Mutations in a minibinder directed at a Bacillus cupin protein

A tryptophan near the C-terminus of the target, a cupin type-2 domain-containing protein from Bacillus, offers its backbone to one strand of an 86-residue minibinder and its ring to one of the binder's helices. All structures and binding changes described here come from computational predictions of each variant's interface, not from measurements.

Target sequence: MTTEQKVQELYFPQAKKREWDNGVIQYSTVRGDTEVLISHVPPHTIIEPHEHPEAQIGIVLKGELQMTVGQSTQLLTPLESAYIAPPFVPHGASNLTDEEVIAIDIKRLKDGEEYTAPPTYFLDIFKTRDLLPGMEVTFFLWRTGWSL

Starting binder: RLLAGDVDVDLLVMVVRYDGKLLPTYLIVMVEGDPDPYIYDVDIPGVDDDTSMDEIDDILEDIAEDEDAEWVNDIVEEVLEEVRRR

This is the structural model for those sequences.
């Protein structure tokens, strides 16, 4: 077992690893009606648009990811930008850079609910409130320094 | 691989309430110079399904300002130990 696999098992136990045909490696875990996904997107990789009943919220942790939700496309930058894909709204992504992208997504497994379309699918992480009917979200980011 | 010395650690908490119920909360730990995120399933003290998002923000702000927040510090130390072993 590699050091990476060991760390993932310790901090993300019971994660299921999925390797996609386009080279994306995705780790997922389910707790109750929520799935958390960590995706490693190789350089120059296209994730074709898809849709599903589950609402999905995501943020880029490393790298820059061009994200499309519905007909809107924006570049997501790490730890600054988030997206929301409401139920049944198509969403896709492209890593157009020479670096790997790491993203985390939260997916609500309770599906099929109607929603009121938000004014935008892309957010500053500090302004994220009431984006879908019955959904409230906040991101809280802080930095600390440590001696190694 | 990190160089010896001080490093910045970014901590992100995502809190989502759907249909009046909080989804499981995760603490994401990003260490300067390490390509991998570290993710922990956490419970935020004092937060339940009835806690407003404004109250949750205030609680998280207090935690972020508390250098002695043991549960956060324990997680970060565990992450840094793993990073050192790489």
């Amino acid at each position: 077992m590699t050091t990476e696999q060991k760390v993932q098992e310790l901090y993300f136990p019971q994660a299921k690893k999925r390797e996609w045909d386009n080279g994306v490696i995705q780790y997922s875990t389910v707790r109750g009606d929520t799935e958390v996904l960590i995706s490693h997107v190789p350089p120059h990789t296209i994730i074709e648009p898809h849709e599903h009943p589950e609402a999905q919220i995501g943020i880029v942790l490393k790298g820059e990811l061009q994200m499309t939700v519905g007909q809107s496309t924006q570049l997501l930058t790490p730890l600054e930008s988030a997206y929301i894909a409401p139920p049944f709204v198509p969403h896709g992504a492209s890593n157009l850079t020479d670096e790997e992208v790491i993203a985390i997504d939260i997916k609500r497994l309770k599906d099929g609910e109607e929603y009121t379309a938000p004014p935008t699918y892309f957010l500053d992480i500090f302004k994220t409130r009431d984006l879908l009917p019955g959904m409230e979200v906040t991101f809280f980011l802080w930095r600390t320094g440590w001696s190694l | 691989r990190l160089l010896a010395g001080d490093v910045d650690v970014d901590l992100l908490v995502m809190v989502v309430r759907y249909d009046g119920k909080l989804l499981p909360t995760y603490l994401i730990v990003m260490v300067e110079g390490d390509p991998d995120p570290y993710i922990y399933d956490v419970d935020i003290p004092g937060v339940d399904d009835d806690t407003s998002m404004d109250e949750i923000d205030d609680i998280l702000e207090d935690i972020a300002e508390d250098e002695d927040a043991e549960w956060v510090n324990d997680i970060v130390e565990e992450v840094l130990e793993e990073v050192r072993r790489r």

The binder's first strand pairs with the target from G134 to L148. Its second and third strands meet a surface including target V36, I38 and L61, while its two helices cover target F140, W142 and that tryptophan, W146. Each candidate is made from, and compared with, the current lead, initially the starting binder.

L3->F leaves predicted affinity essentially unchanged. The leucine, in the binder's N-terminal loop, only grazes target L148, and the phenylalanine finds no lasting partner. The mutation is not kept.

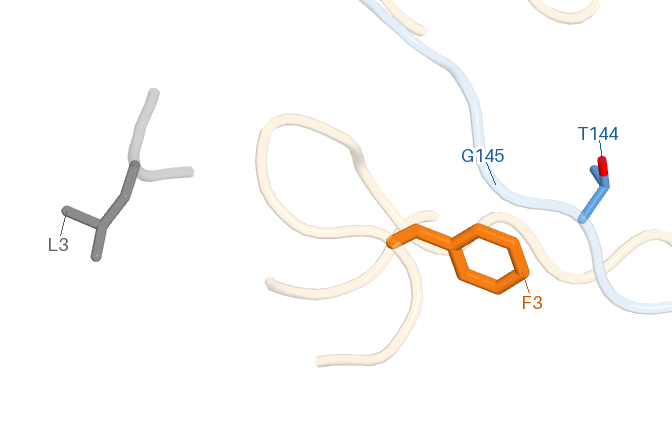
Binder L3->F with target T144 and G145, showing the old side chain in gray, the new in orange and target residues in blue. Each close-up shows one of several predicted models, with close polar atoms joined by dashes; the text goes by what most predictions agree on, which may be fewer bonds.

With D19->A, Y26->R and D36->F, predicted binding is weaker. The two loop mutations remove acids near target E113 and E4, and alanine keeps the backbone hydrogen bond to target G134. On the second strand, however, arginine loses the tyrosine's contact with target V36. That loss may outweigh any relief of repulsion, though the effects cannot be separated.

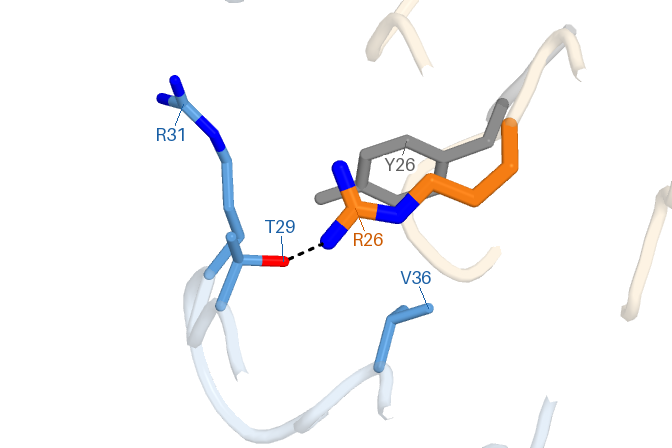
Binder Y26->R with target T29, R31 and V36.

L27->M makes no appreciable difference to predicted binding. This second-strand methionine reaches target W142, where leucine has no stable contact, but packing elsewhere is both gained and lost. The current lead stands.

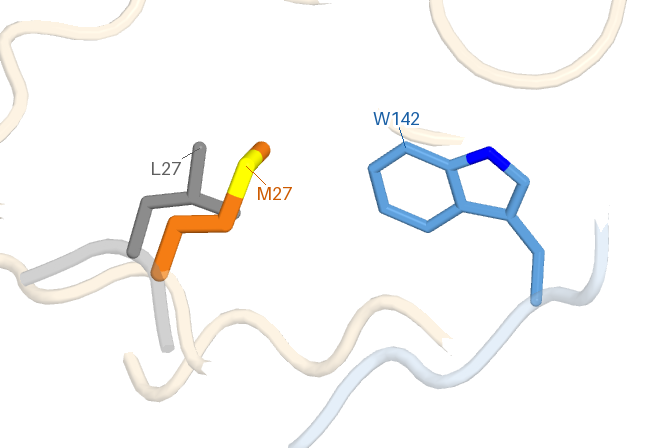
Binder L27->M with target W142.

Predicted affinity holds level with E82->L, in the second helix. Glutamate lies against target L10 and Y11, whereas leucine touches only L10. A more hydrophobic side chain seems to offer nothing here and is not adopted.

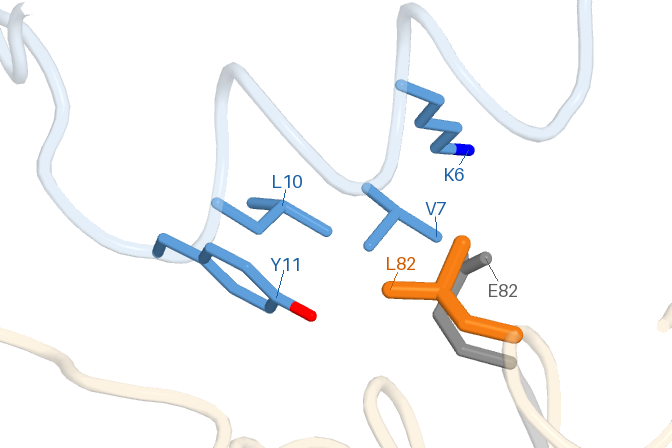
Binder E82->L with target K6, V7, L10 and Y11.

Together, L11->E, I39->V and L80->F are predicted to destabilize the complex severely. The original side chains rest on target W142, I38 and the W146/L148 pair, respectively. The candidate cannot be placed reliably, so its contacts are unknown. A charge forced against the target's W142 ring is one plausible cause.

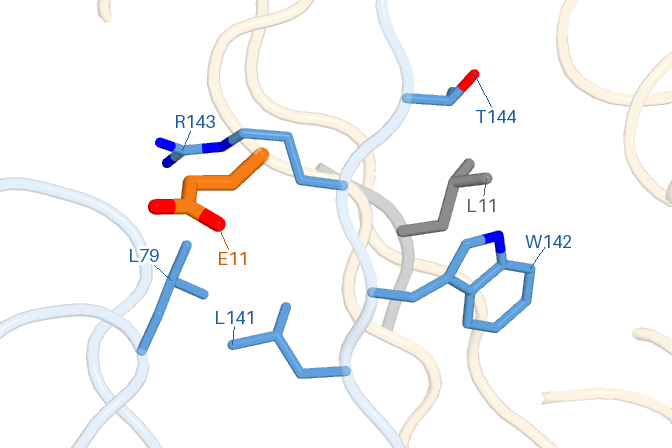
Binder L11->E with target L141, W142, R143 and T144.

Y18->F, L80->F and R86->W leave predicted binding about the same. Without its hydroxyl, binder residue 18 loses a hydrogen bond to target E113 but stays against R108 and M135. Binder F80 still covers target W146 and L148, and residue 86 trades target T3 for K6. Phenylalanine thus appears tolerable at position 80, though none of these mutations is retained.

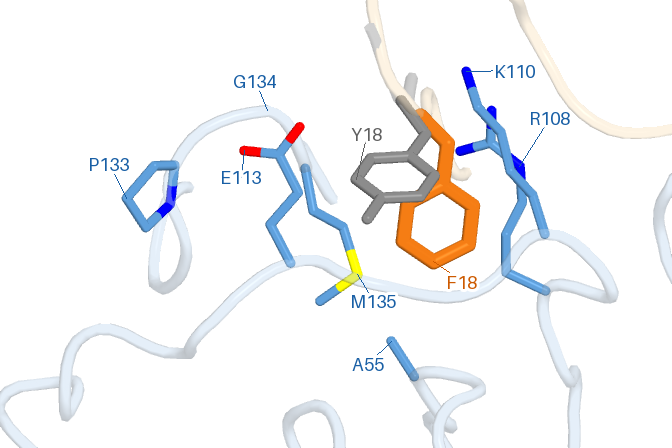
Binder Y18->F with target A55, R108, E113 and M135.

L11->T has little effect on predicted affinity and is set aside. Like leucine, threonine hydrogen-bonds through its backbone to target W142 and lies against that residue. This first-strand position seems to accept a small, uncharged polar side chain.

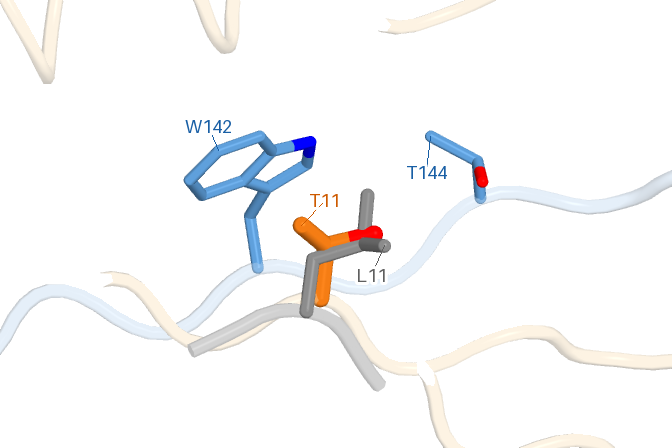
Binder L11->T with target W142 and T144.

With P24->L, Y26->L and D57->E, predicted affinity increases. On the second strand, residue 24 keeps target R31 and exchanges T34 for V36, while residue 26 moves from target V36 to F12. In the first helix, glutamate preserves the aspartate's salt bridge to target R129 and hydrogen bond to T138. Binder V72 also gains contact with target W142. Better hydrophobic fit may be responsible, but no single mutation can be credited. All three enter the current lead.

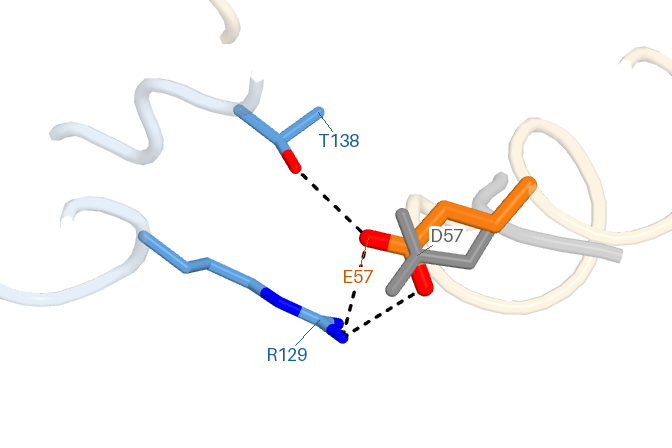
Binder D57->E with target R129 and T138.

Y18->D makes predicted binding much stronger. At the end of the first strand, tyrosine hydrogen-bonds to target R108 and E113. Aspartate instead forms salt bridges with target R108 and K110 while still touching M135, and the binder's neighboring D19 also pairs with K110. Charge pairing probably accounts for the gain, and this candidate becomes the current lead.

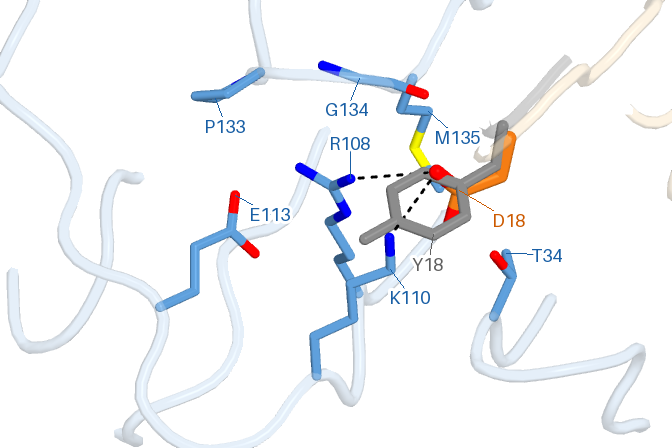
Binder Y18->D with target R108, K110, E113 and M135.

I28->L, on the second strand, decreases predicted affinity. Both isomers lie against target L61, so the local contacts do not explain the loss. Elsewhere, binder D18 comes close to the similarly charged target D33, which might contribute.

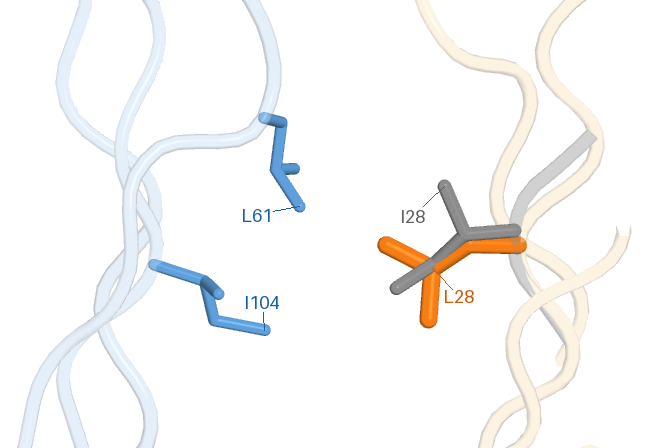
Binder I28->L with target L61 and I104.

After D10->S, predicted binding is much as before. The first-strand aspartate touches target L79 and forms a salt bridge with R143, whereas serine merely brushes target L141, W142 and R143. That salt bridge appears dispensable, but the current lead keeps its aspartate.

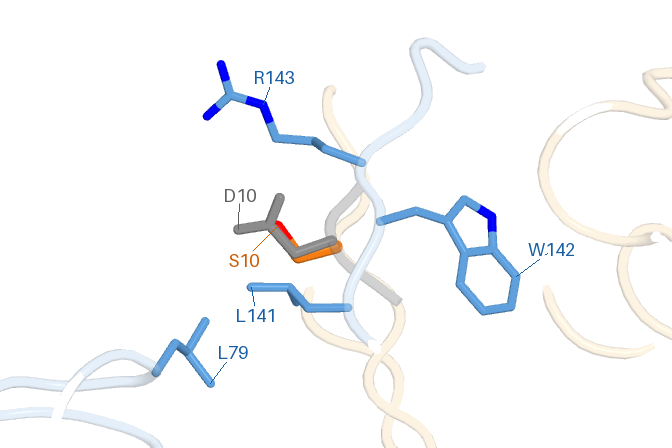
Binder D10->S with target L79, L141, W142 and R143.

V15->I is predicted to destabilize the complex greatly. Both residues make the same backbone hydrogen bond to target T138, leaving the result unexplained by contacts. This part of the paired strand may lack room for even one more carbon.

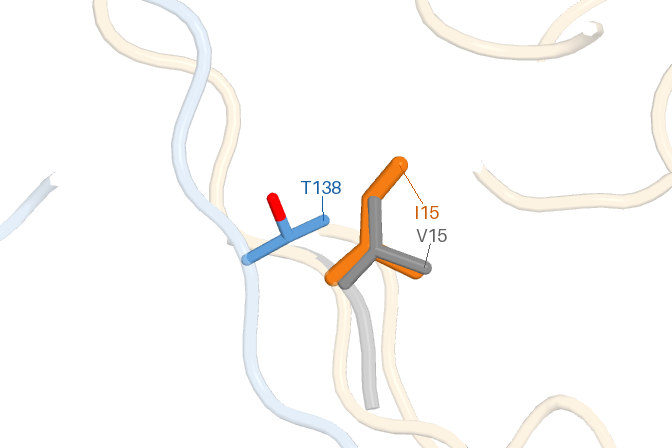
Binder V15->I with target T138.

With D19->Y, predicted affinity decreases sharply. The loop aspartate makes a salt bridge to target K110 and a backbone hydrogen bond to G134, while the tyrosine candidate yields no trustworthy arrangement of the complex. Lost charge, added bulk or altered loop geometry could each be responsible.

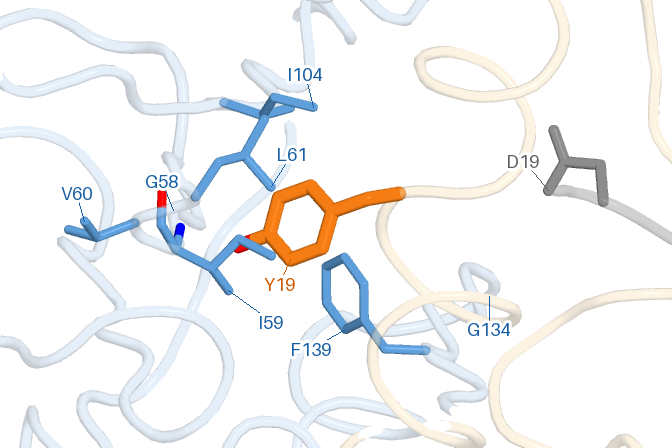
Binder D19->Y with target I59, L61, I104, G134 and F139.

M14->H, V16->A and P35->E give far weaker predicted binding. In the current lead, M14 nestles against target I104, I106 and F139, and binder V16 against target M135 and V137; the loop proline only skims target K62 and I102. The candidate's placement is too uncertain to assign contacts. Making the first strand's hydrophobic face more polar and less filled is a likely, though unisolated, cause.

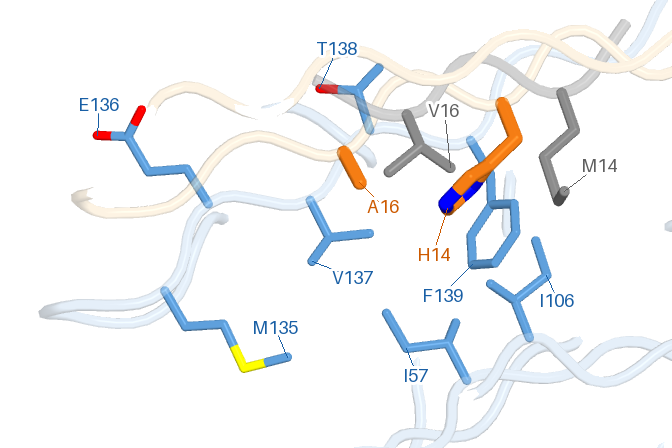
Binder M14->H and V16->A with target I106, M135, V137 and F139.

D18->R is predicted to stabilize the complex. The aspartate's salt bridges to target R108 and K110 give way to bridges with target D33 and E113. Arginine also hydrogen-bonds to the target backbone at P133 and G134 and keeps the M135 contact. This patch carries both charges, which may explain why either charged residue outperforms tyrosine, and arginine's reach seems to compensate for its proximity to target R108. The mutation joins the current lead.

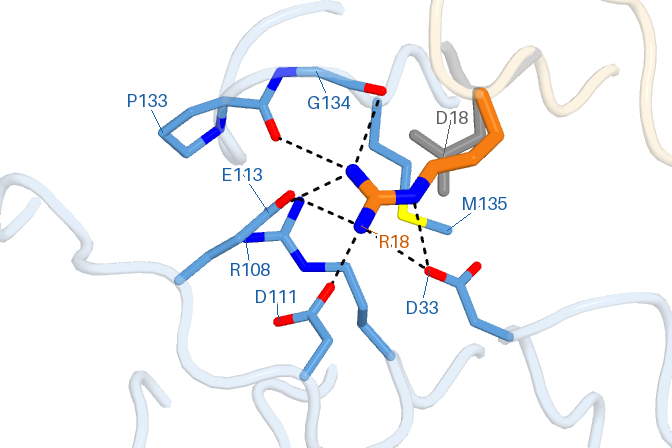
Binder D18->R with target D33, R108, E113, P133 and G134.

For D19->E, L23->R and Y38->I, predicted binding is much weaker. Binder residue 19 keeps its backbone bond to target G134, but residue 23 leaves target R31 and T34 for L79, and third-strand residue 38 loses target L10. The binder shifts, and its R18 no longer pairs with target D33. Repulsion between the new arginine and target R31 is possible, but the mutations are not tested separately.

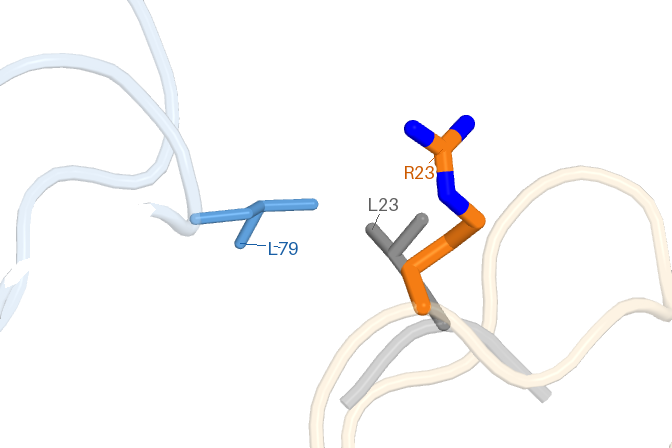
Binder L23->R with target L79.

Predicted affinity decreases with L80->E. Leucine in the second helix covers target W146, whereas glutamate makes no persistent contact, and binder V7 also loses its packing against that tryptophan. Given the earlier tolerance of phenylalanine, the ring seems to favor a hydrophobic neighbor here.

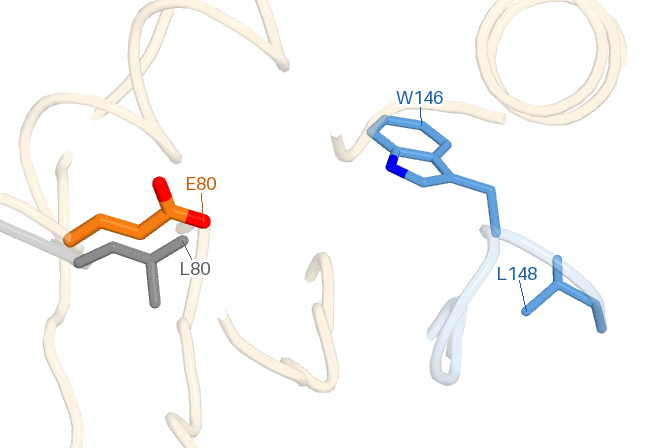
Binder L80->E with target W146 and L148.

The combination V7->L, V13->F and L23->M is predicted to destabilize the complex substantially. Both first-strand positions keep their backbone bonds, but binder L7 no longer rests on target W146, and binder F13 touches target F140 as well as W142. Residue 23 again moves from target R31 and T34 to L79 as the binder repositions, and binder R18 loses its bridge to target D33. Larger strand side chains, the loss of binder L23, or both may disturb the fit.

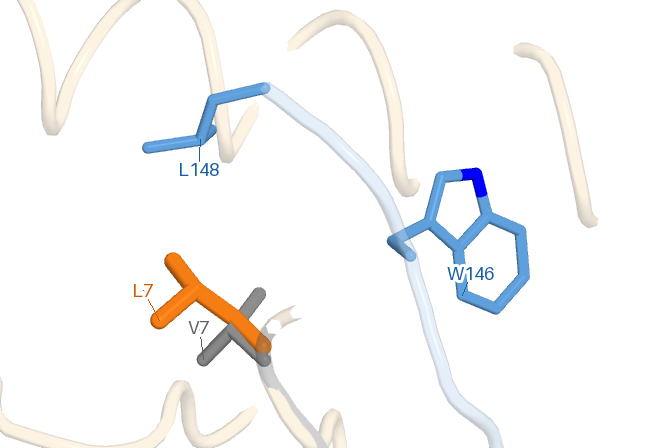
Binder V7->L with target W146 and L148.

The best design carries Y18->R (by way of aspartate), P24->L, Y26->L and D57->E, and its predicted binding is far stronger than that of the starting binder.

Final binder: RLLAGDVDVDLLVMVVRRDGKLLLTLLIVMVEGDPDPYIYDVDIPGVDDDTSMDEIEDILEDIAEDEDAEWVNDIVEEVLEEVRRR

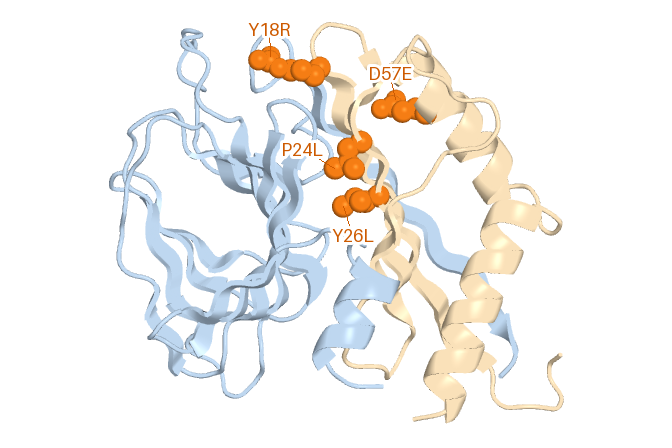
The whole final complex, with the target in pale blue, the binder in pale orange and side chains that differ from the start as orange spheres.

The predictions favor a binder strand that pairs with the target from G134 to L148 and presents closely fitting hydrophobic side chains, including valines at binder positions 7, 13, 15 and 16 and methionine at 14. Target W146 is best covered by a hydrophobic residue at binder position 80, and target W142 accepts leucine or threonine at position 11. The clearest gains come from a charge at binder position 18, preferably an arginine reaching target D33 and E113. Binder L24, L26 and E57 are favored as a set, while the mutations tried at binder positions 3, 10, 27 and 82 matter little.

The predictions argue against binder isoleucine at 15, tyrosine at 19, leucine at 28 and glutamate at 80, so even conservative exchanges call for care. With less certainty, because the evidence comes from combined mutations, they also disfavor a charge at binder position 11 or 26, reduced hydrophobic packing at 14 and 16, added bulk at 7 and 13, and replacement of binder L23.